# Reading a nanobody's interface with an acyl carrier protein

The starting design is a 112-residue nanobody that sits against a mostly helical face of an acyl carrier protein from Actinomycetes. Every structure and binding outcome here is computed rather than measured.

Target sequence: MSRNEGNGDFDVNEEELRRSIASGDLEERKRLLQETIRTHAAALLSLSSIDEDSNFLELGLNSLSAIELTKNLMKITDMEIPLVTIVDHPTPAQLASHLAEEYDRASEGVTQ

Starting nanobody: EVQLVESGGGLVQAGGSLRLSCVASGITIDGDYMAWYRQPPGNERDWVATIFEKYTLYADSVKGRFTVSRDNAKNTLYLQMNSLEPEDTATYYCWDADNKIWGQGTLVTVSS

The two are predicted to dock like this:
């Protein structure tokens, strides 16, 4: 139930996020992924927020939480995201940059 | 004075619906990163849903049942809660990450 019902307010759903990530340029893709990662990582760490440069591993992200983070990101990007990606890019900014660039390469990989 | 005030909580039967409101004063919430959290009795505060710009994100436990929305003209964040379950019983808090303020909370009790 994500239909608009507000008085001058518009419901926003995850489909809009997926669409904007798919259709945006690299910078927009990075920005949207960074906010998505910040939201889910904060939730998994039981924090109200984390900074874009906060290291998940230093903040206590464990393997179960990292798996859950990859699941959430795969849902909005349709990418396969192995757990090692979280370990190699352990901040929202680093992970968002990596995923946005991989997204671009995945969309280009057909043109050989 | 800057504050967020939640309302709309109460006692509801399982399967029922409630709409929570979070009215901001002293700030404008248009475009802010805002979230709903909930704290079940005797437990930690858990993330429920987030809105930033027109984008929304949801915890898996509430997807398809809850909708977060914002009415900028009324400076109000909403949480529409449908198909309520006893596990949804909690105090619900509004959070504005841009201004780093919490509301006071509103209690939702779902009886079986």
């Amino acid at each position: 139930m994500s239909r608009n019902e507000g008085n001058g307010d518009f419901d926003v759903n995850e489909e809009e996020l997926r669409r904007s990530i798919a259709s945006g340029d690299l910078e927009e893709r990075k920005r949207l992924l960074q906010e998505t990662i910040r939201t889910h990582a904060a939730a998994l760490l039981s924090l109200s927020s984390i900074d874009e440069d906060s290291n998940f591993l230093e903040l206590g992200l464990n393997s179960l939480s990292a798996i859950e983070l990859t699941k959430n990101l795969m849902k909005i990007t349709d990418m396969e995201i192995p757990l090692v990606t979280i370990v190699d890019h352990p901040t929202p900014a680093q992970l968002a940059s990596h995923l946005a660039e991989e997204y671009d390469r995945a969309s280009e990989g057909v043109t050989q | 004075e800057v504050q967020l005030v939640e309302s709309g909580g109460g006692l509801v039967q399982a399967g029922g619906s409630l709409r929570l409101s979070c009215v901001a004063s002293g700030i404008t919430i248009d475009g802010d990163y805002m979230a709903w959290y909930r704290q079940p009795p005797g437990n930690e505060r858990d993330w429920v849903a987030t809105i930033f710009e027109k984008y929304t994100l949801y915890a898996d436990s509430v997807k398809g049942r809850f909708t977060v929305s914002r009415d900028n003209a009324k400076n109000t964040l909403y949480l529409q809660m449908n198909s309520l379950e006893p596990e949804d019983t909690a105090t619900y808090y509004c959070w504005d990450a841009d201004n780093k303020i919490w509301g006071q909370g509103t209690l939702v009790t779902v009886s079986s």

Numbering runs sequentially along each chain, without an antibody scheme. Of the nanobody's binding loops, CDR2 makes most of the contacts, reaching target residues from Asn13 to Thr39. CDR1 also touches the target's Thr39, and CDR3 meets a target loop at Ser48. In the nanobody's framework, Trp47 lies against the target's Thr39, His40 and Ala43.

Each candidate is made from, and compared with, the template: the best design so far, initially the starting one.

## 1. F52Y

Phe52 in CDR2 rests against the target's Glu35. What happens when F52Y adds a hydroxyl to its ring?

Predicted binding is far weaker, and the template stays. No reliable pose emerges to show new contacts, but the hydroxyl may be hard to accommodate without a hydrogen-bond partner.

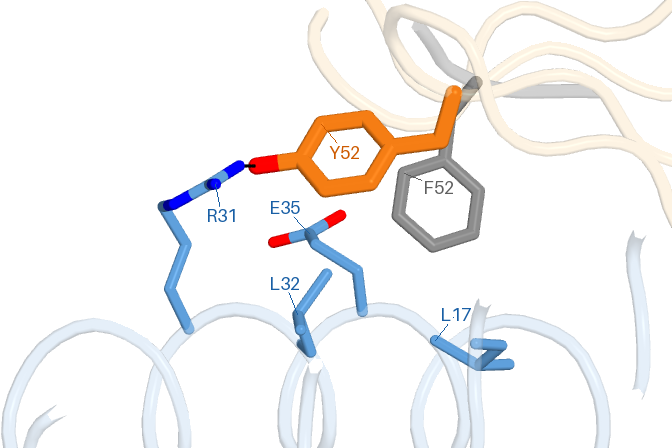
F52Y, with the old side chain gray, the new one orange, and target residues Leu17, Arg31, Leu32 and Glu35 blue. Only one of the repeated predictions is pictured each time, with dashes for its possible hydrogen bonds; the text goes by what most predictions agree on, which may be fewer bonds.

## 2. L57R

Leu57 in CDR2 nestles among the target's Glu14, Leu17, Thr36 and Thr39. How does L57R, which brings a positive charge, fare?

By the model, this candidate is much less likely to bind, and it is dropped. Its placement is uncertain; burying a long, charged side chain plausibly costs more than any attraction to Glu14 repays.

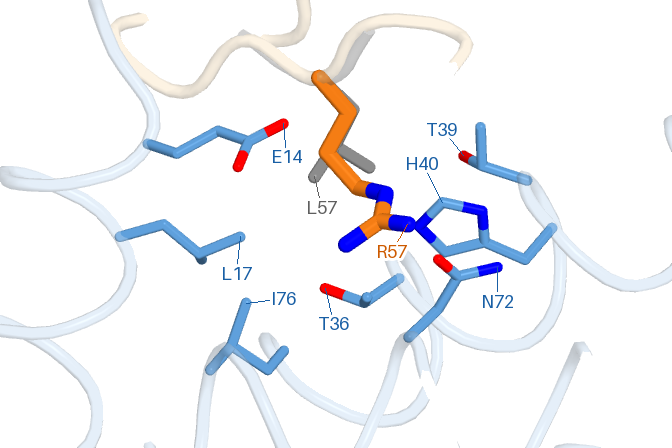
L57R, drawn on the template's pose near target Glu14, Leu17, Thr36 and Thr39.

## 3. Y55I, L57Y, Y58R

In CDR2, Tyr55 covers the target's Glu16, Leu17, Ser20 and Leu32 and hydrogen-bonds to Ser20. Leu57 shares the Leu17 contact, while Tyr58's backbone bonds to target Glu14. What follows from Y55I, L57Y and Y58R together?

The candidate is far inferior by the score and is set aside. Its contacts cannot be trusted. Rearranging large side chains may spoil the packing, though no single substitution can be blamed.

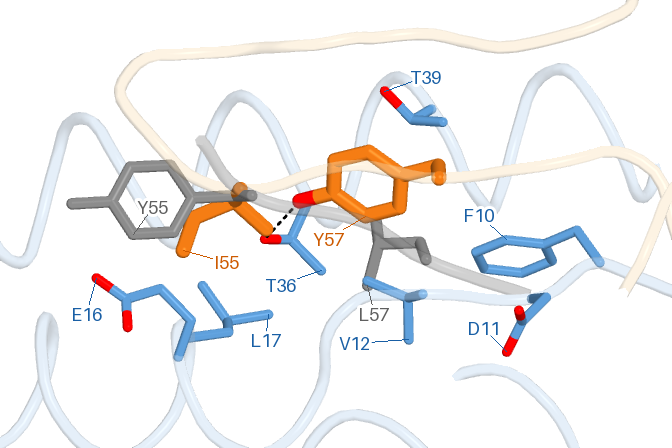
L57Y and Y55I with target residues including Glu16, Leu17, Thr36 and Thr39.

## 4. K54Y

Lys54 in CDR2 lies along the target's Glu16 and forms a salt bridge with it. What does the neutral ring of K54Y do?

It makes predicted binding much weaker, so lysine stays. The complex is poorly defined, but losing the charge pair is a likely cause.

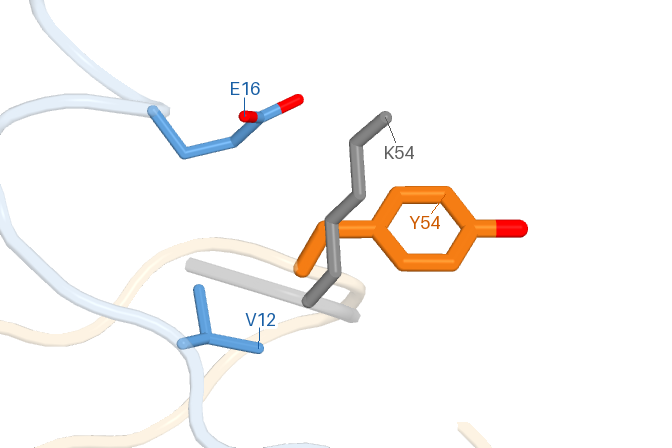
K54Y, overlaid on the template's pose beside target Val12 and Glu16.

## 5. G31N, Y33L, E53D

In CDR1, Gly31 has no steady target contact and Tyr33 hydrogen-bonds to target Thr39. Glu53 in CDR2 pairs with target Arg31. How do G31N, Y33L and E53D affect the design?

The model rates it far less likely to bind, and none is kept. Without a dependable pose, the contacts do not explain which substitution matters.

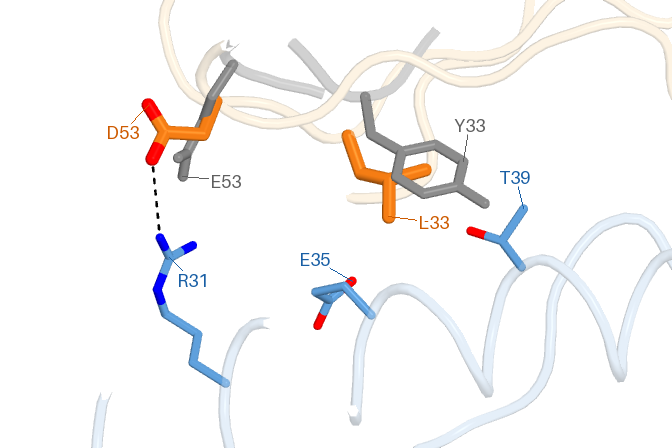
Y33L and E53D with target Arg31, Glu35 and Thr39.

## 6. Y33V

Y33V replaces the CDR1 tyrosine that bonds to target Thr39 with a small, branched side chain. Which way does the prediction move?

Predicted binding is stronger, and this candidate becomes the template. Val33 sits against the target's Glu35. Elsewhere, Leu57 loses touch with target Leu17, and Tyr58's backbone bond to target Glu14 disappears. Removing the bulky ring may let the nanobody settle differently, although the contacts alone do not explain the gain.

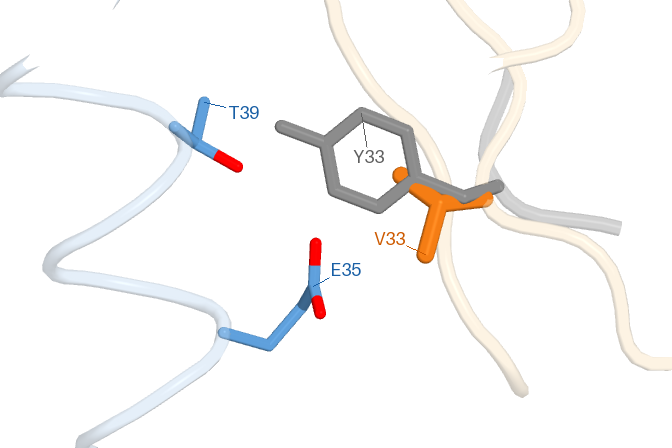
Y33V beside target Glu35 and Thr39.

## 7. T50N, F52M, Y55H

In CDR2, Thr50 touches target Thr39, Phe52 meets target Glu35, and Tyr55 covers the patch around target Leu17. What comes of combining T50N, F52M and Y55H?

By the score, the result is far inferior, and the template is unchanged. No convincing complex forms in the model. Replacing both large rings may leave the helical surface poorly covered, but their effects cannot be separated from that of T50N.

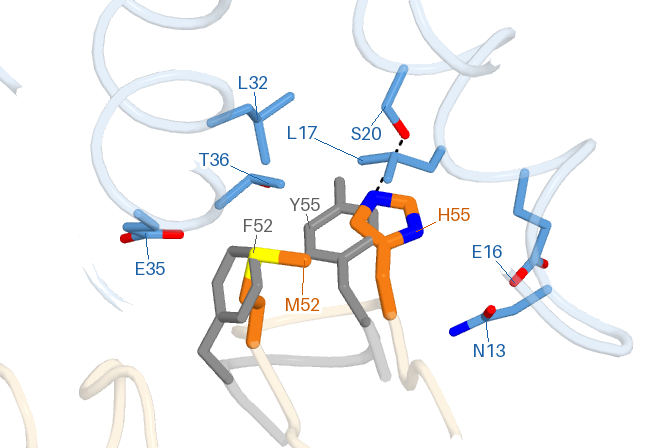
Y55H and F52M with target Glu16, Leu17, Ser20, Leu32 and Glu35.

## 8. F52Y, Y55N, T56E

Thr56 in CDR2 now only grazes the target's Asn13 and Glu14, while Phe52 and Tyr55 keep their places on target Glu35 and the Leu17 patch. How does a candidate with F52Y, Y55N and T56E compare?

It is much less likely to bind, by the model, and is discarded with its pose unresolved. F52Y is already costly alone in the starting design, and a new glutamate might also repel the target's Glu14.

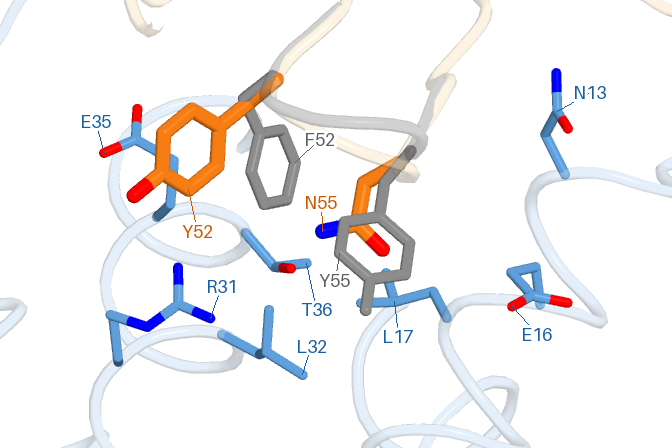
Y55N and F52Y, placed on the template's pose near target Glu16, Leu17, Leu32 and Glu35.

## 9. L57F

In the template, Leu57 contacts the target's Thr36 and Thr39. What is the effect of L57F, which stays hydrophobic but adds a ring?

Much weaker predicted binding leaves leucine in place. The new contacts are unknown, but poor results with both arginine and phenylalanine suggest that space here is limited.

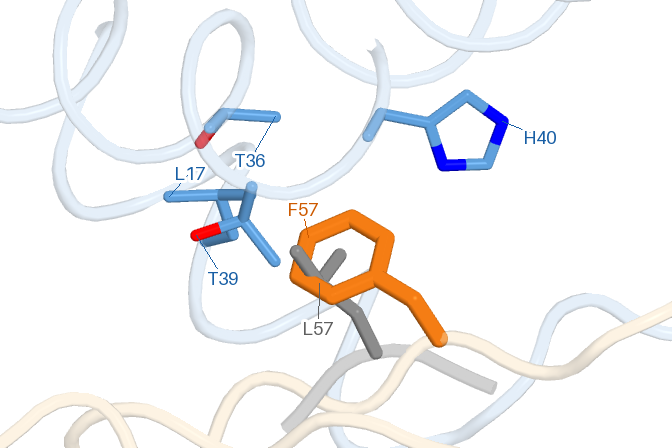
L57F among target Leu17, Thr36, Thr39 and His40.

## 10. T50A, Y55R, L57M

The nanobody's Thr50 and Leu57 both touch target Thr39, and its Tyr55 bonds to target Ser20 while covering the nearby leucines. Where do T50A, Y55R and L57M leave the design?

It ends up far inferior by the score, and the template stands. With no clear pose, one guess is that arginine suits the leucine patch poorly; the other substitutions may also loosen packing at Thr39.

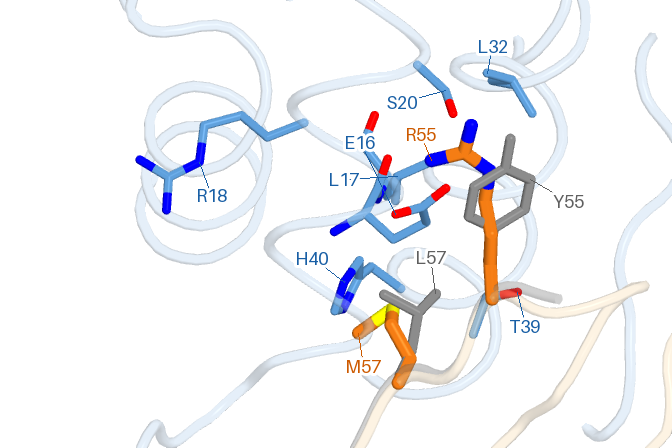
Y55R and L57M, drawn on the template's pose with target Leu17, Ser20, Leu32 and Thr39.

## 11. E53Y, K54Y, L57Q

Glu53 and Lys54 in CDR2 form salt bridges with the target's Arg31 and Glu16, respectively, and Leu57 lies on target Thr36 and Thr39. What do E53Y, K54Y and L57Q bring?

Binding becomes far less likely in the model, so all are dropped. The candidate cannot be placed reliably. K54Y might be enough to explain this, given its effect alone on the starting design.

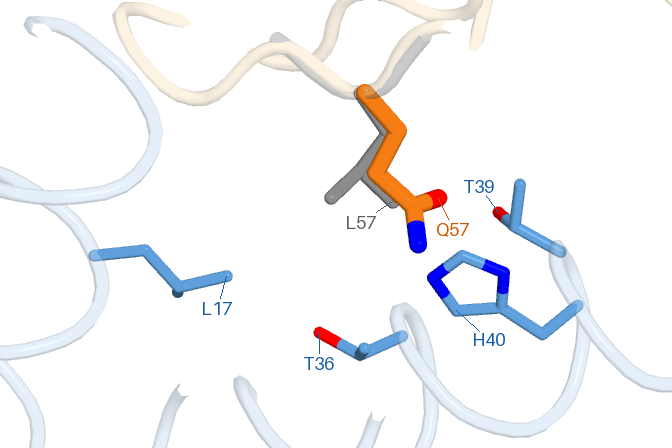
L57Q, overlaid on the template's pose near target Leu17, Thr36, Thr39 and His40.

## 12. K54W

K54W puts a broad aromatic surface where the nanobody's Lys54 pairs with target Glu16. How does that exchange turn out?

Predicted binding is far weaker, and Lys54 is retained. The geometry is uncertain, but neither tryptophan nor tyrosine supplies a positive charge, which points to the salt bridge as important.

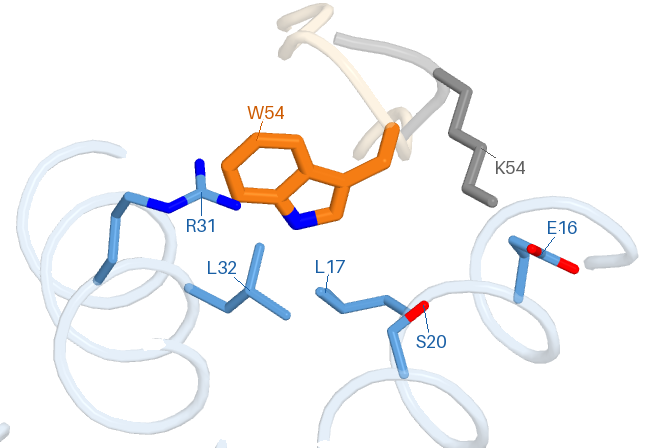
K54W, placed on the template's pose with target Glu16, Leu17, Ser20, Arg31 and Leu32.

## 13. F52L

The nanobody's Phe52 lays its ring against target Glu35. What if F52L substitutes a smaller hydrophobic side chain?

The score marks the candidate as far inferior, and phenylalanine stays. No trustworthy contacts emerge. Since tyrosine also fares badly, the site appears to prefer a flat ring without a polar tip.

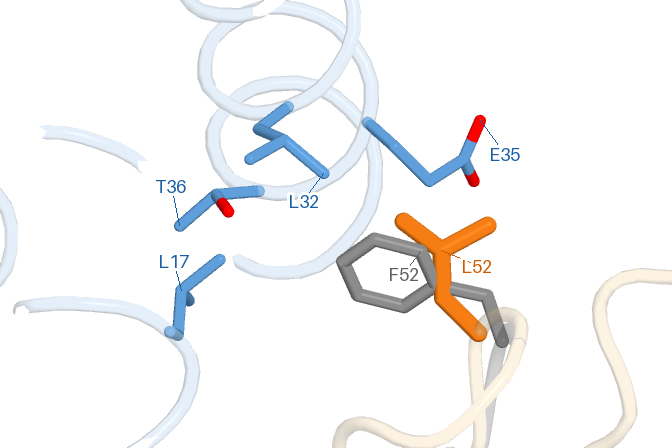
F52L, drawn on the template's pose among target Leu17, Leu32, Glu35 and Thr36.

## 14. T50G, F52Y, T56K

In CDR2, Thr50 meets target Thr39, Phe52 meets target Glu35, and Thr56 brushes target Asn13 and Glu14. What results from T50G, F52Y and T56K?

The model finds this candidate much less likely to bind, and it is not carried forward. Its pose is unsettled. Any attraction between the new lysine and Glu14 may be outweighed by F52Y or by the loss of Thr50's side chain.

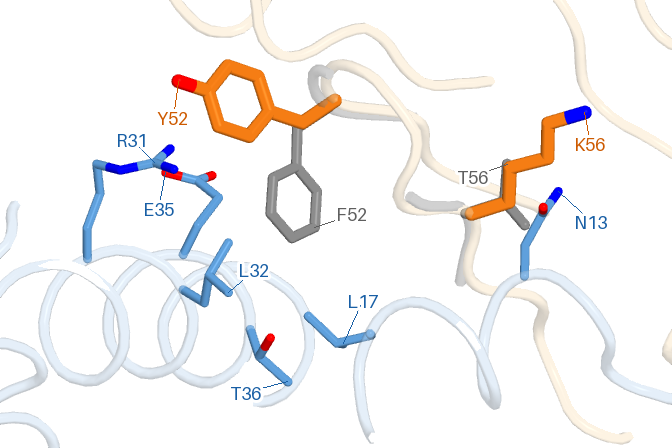
F52Y and T56K, overlaid on the template's pose with target Asn13, Leu17, Leu32 and Glu35.

## 15. F52E, Y55F, L57F

The nanobody's Phe52 touches target Glu35, its Tyr55 bonds to target Ser20, and its Leu57 contacts target Thr36 and Thr39. How do F52E, Y55F and L57F perform together?

They give much weaker predicted binding and no credible pose, so the template holds. Glutamate may repel Glu35, and L57F is damaging by itself. The value of Tyr55's hydroxyl therefore remains unknown.

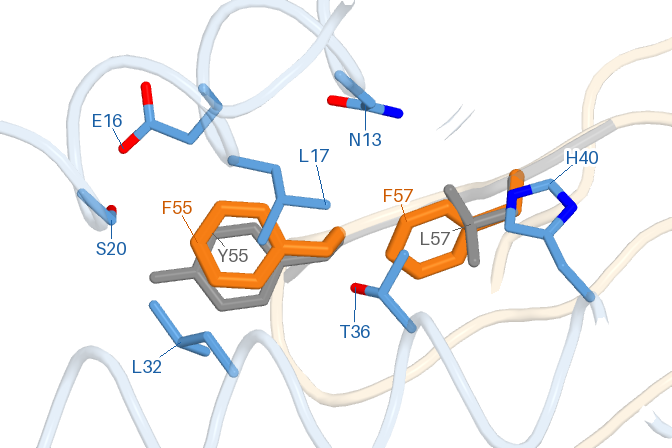
L57F and Y55F, placed on the template's pose near target Leu17, Ser20, Leu32 and Thr36.

## 16. T50I

Thr50 in CDR2 rests on target Thr39. What happens when T50I keeps the branching but trades the hydroxyl for more hydrocarbon?

This candidate is far inferior by the score, and threonine remains. The model offers no firm arrangement to inspect; the added bulk or the lost polarity could be responsible.

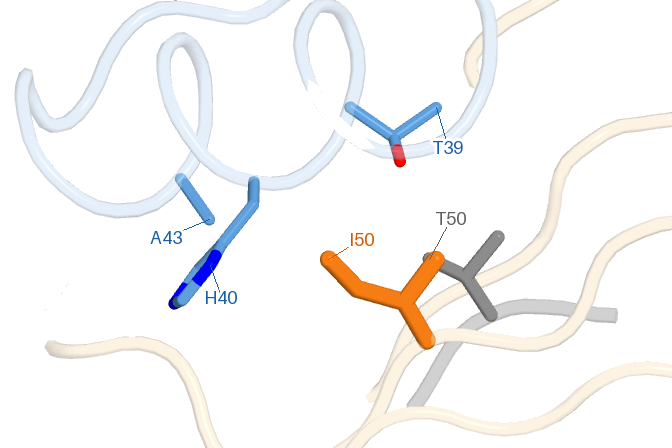
T50I beside target Thr39, His40 and Ala43.

## 17. V33I, E53D, A97D

Val33 in CDR1 touches target Glu35, Glu53 in CDR2 pairs with target Arg31, and Ala97 in CDR3 has no steady contact. What do V33I, E53D and A97D do?

By the model, the candidate is more likely to bind, and it becomes the template. Asp97 forms a salt bridge with target Arg38 and a hydrogen bond to target Ser49. Asp53 keeps the Arg31 bridge, while Ile33 only skims target Glu35 and Arg38.

The nanobody's Lys100 also gains a bond to Ser49, though it approaches the like-charged Arg38, and its Trp95 loses a bond to the backbone of target Ser48. Asp97's polar contacts plausibly drive the gain, but no candidate isolates them.

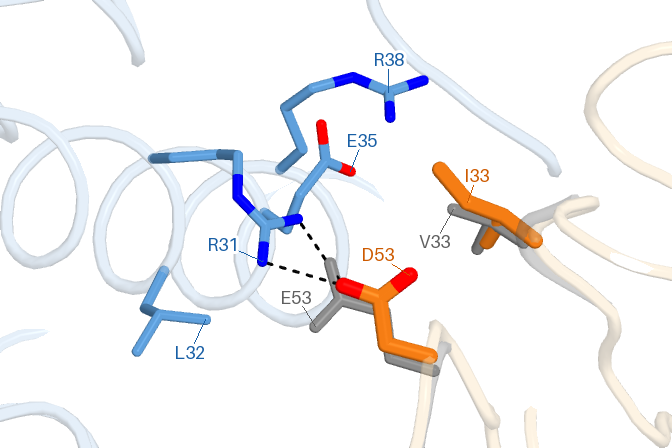
E53D and V33I with target Arg31, Leu32, Glu35 and Arg38.

## 18. I33N, D53G, L57I

The nanobody's Ile33 lightly touches target Glu35 and Arg38, its Asp53 pairs with target Arg31, and its Leu57 lies on target Thr36 and Thr39. What is the outcome of I33N, D53G and L57I?

Predicted binding is stronger, and all are kept. Asn33 hydrogen-bonds to Glu35, Gly53 gives up the salt bridge, and Ile57 sits against target Glu14 and Thr39. Phe52 now also reaches target Leu17, and Trp95 regains its bond to the target's Ser48 backbone. The new bonds and adjusted packing may outweigh the lost charge pair, though the credit cannot be divided.

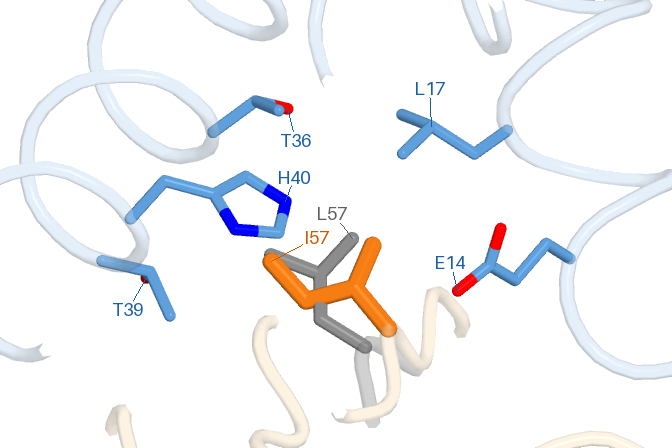
L57I among target Glu14, Leu17, Thr36, Thr39 and His40.

## The final design and what the target wants

Candidate 18 is the best overall, with far stronger predicted binding than the start. Its net substitutions are Y33N, E53G, L57I and A97D.

Final sequence: EVQLVESGGGLVQAGGSLRLSCVASGITIDGDNMAWYRQPPGNERDWVATIFGKYTIYADSVKGRFTVSRDNAKNTLYLQMNSLEPEDTATYYCWDDDNKIWGQGTLVTVSS

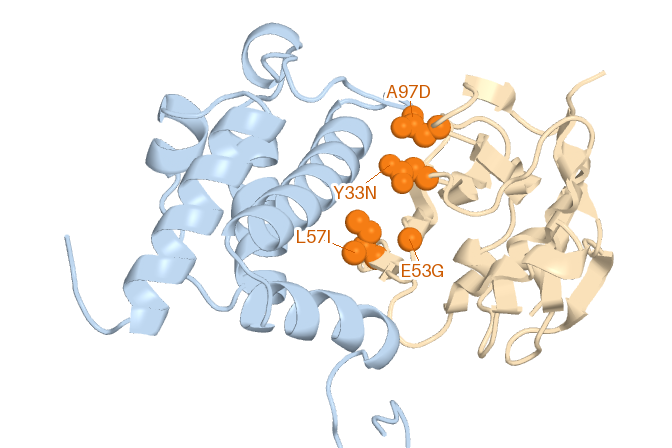
The whole final complex, with the target pale blue, the nanobody pale orange and the side chains that differ from the start as orange spheres.

The predictions favor a closely fitted CDR2 on the target's helices: small, polar Thr50 against target Thr39, the plain ring of Phe52 against target Leu17 and Glu35, and positive Lys54 beside target Glu16. Position 57 suits leucine or isoleucine. Tyr55 covers the target's leucine patch and appears worth keeping, although it is only ever replaced alongside other residues. Framework Trp47 and CDR3 Trp95 add modelled packing, but neither is tested.

Around this core, the favored designs carry a side chain smaller than tyrosine at position 33, ultimately an asparagine that bonds to target Glu35, and an aspartate at 97 facing target Arg38 and Ser49. The salt bridge from position 53 seems dispensable. Apart from Y33V, these preferences rest on combined substitutions.

The predictions argue against isoleucine at 50, tyrosine or leucine at 52, aromatic replacements for Lys54, and side chains as large as arginine or phenylalanine at 57.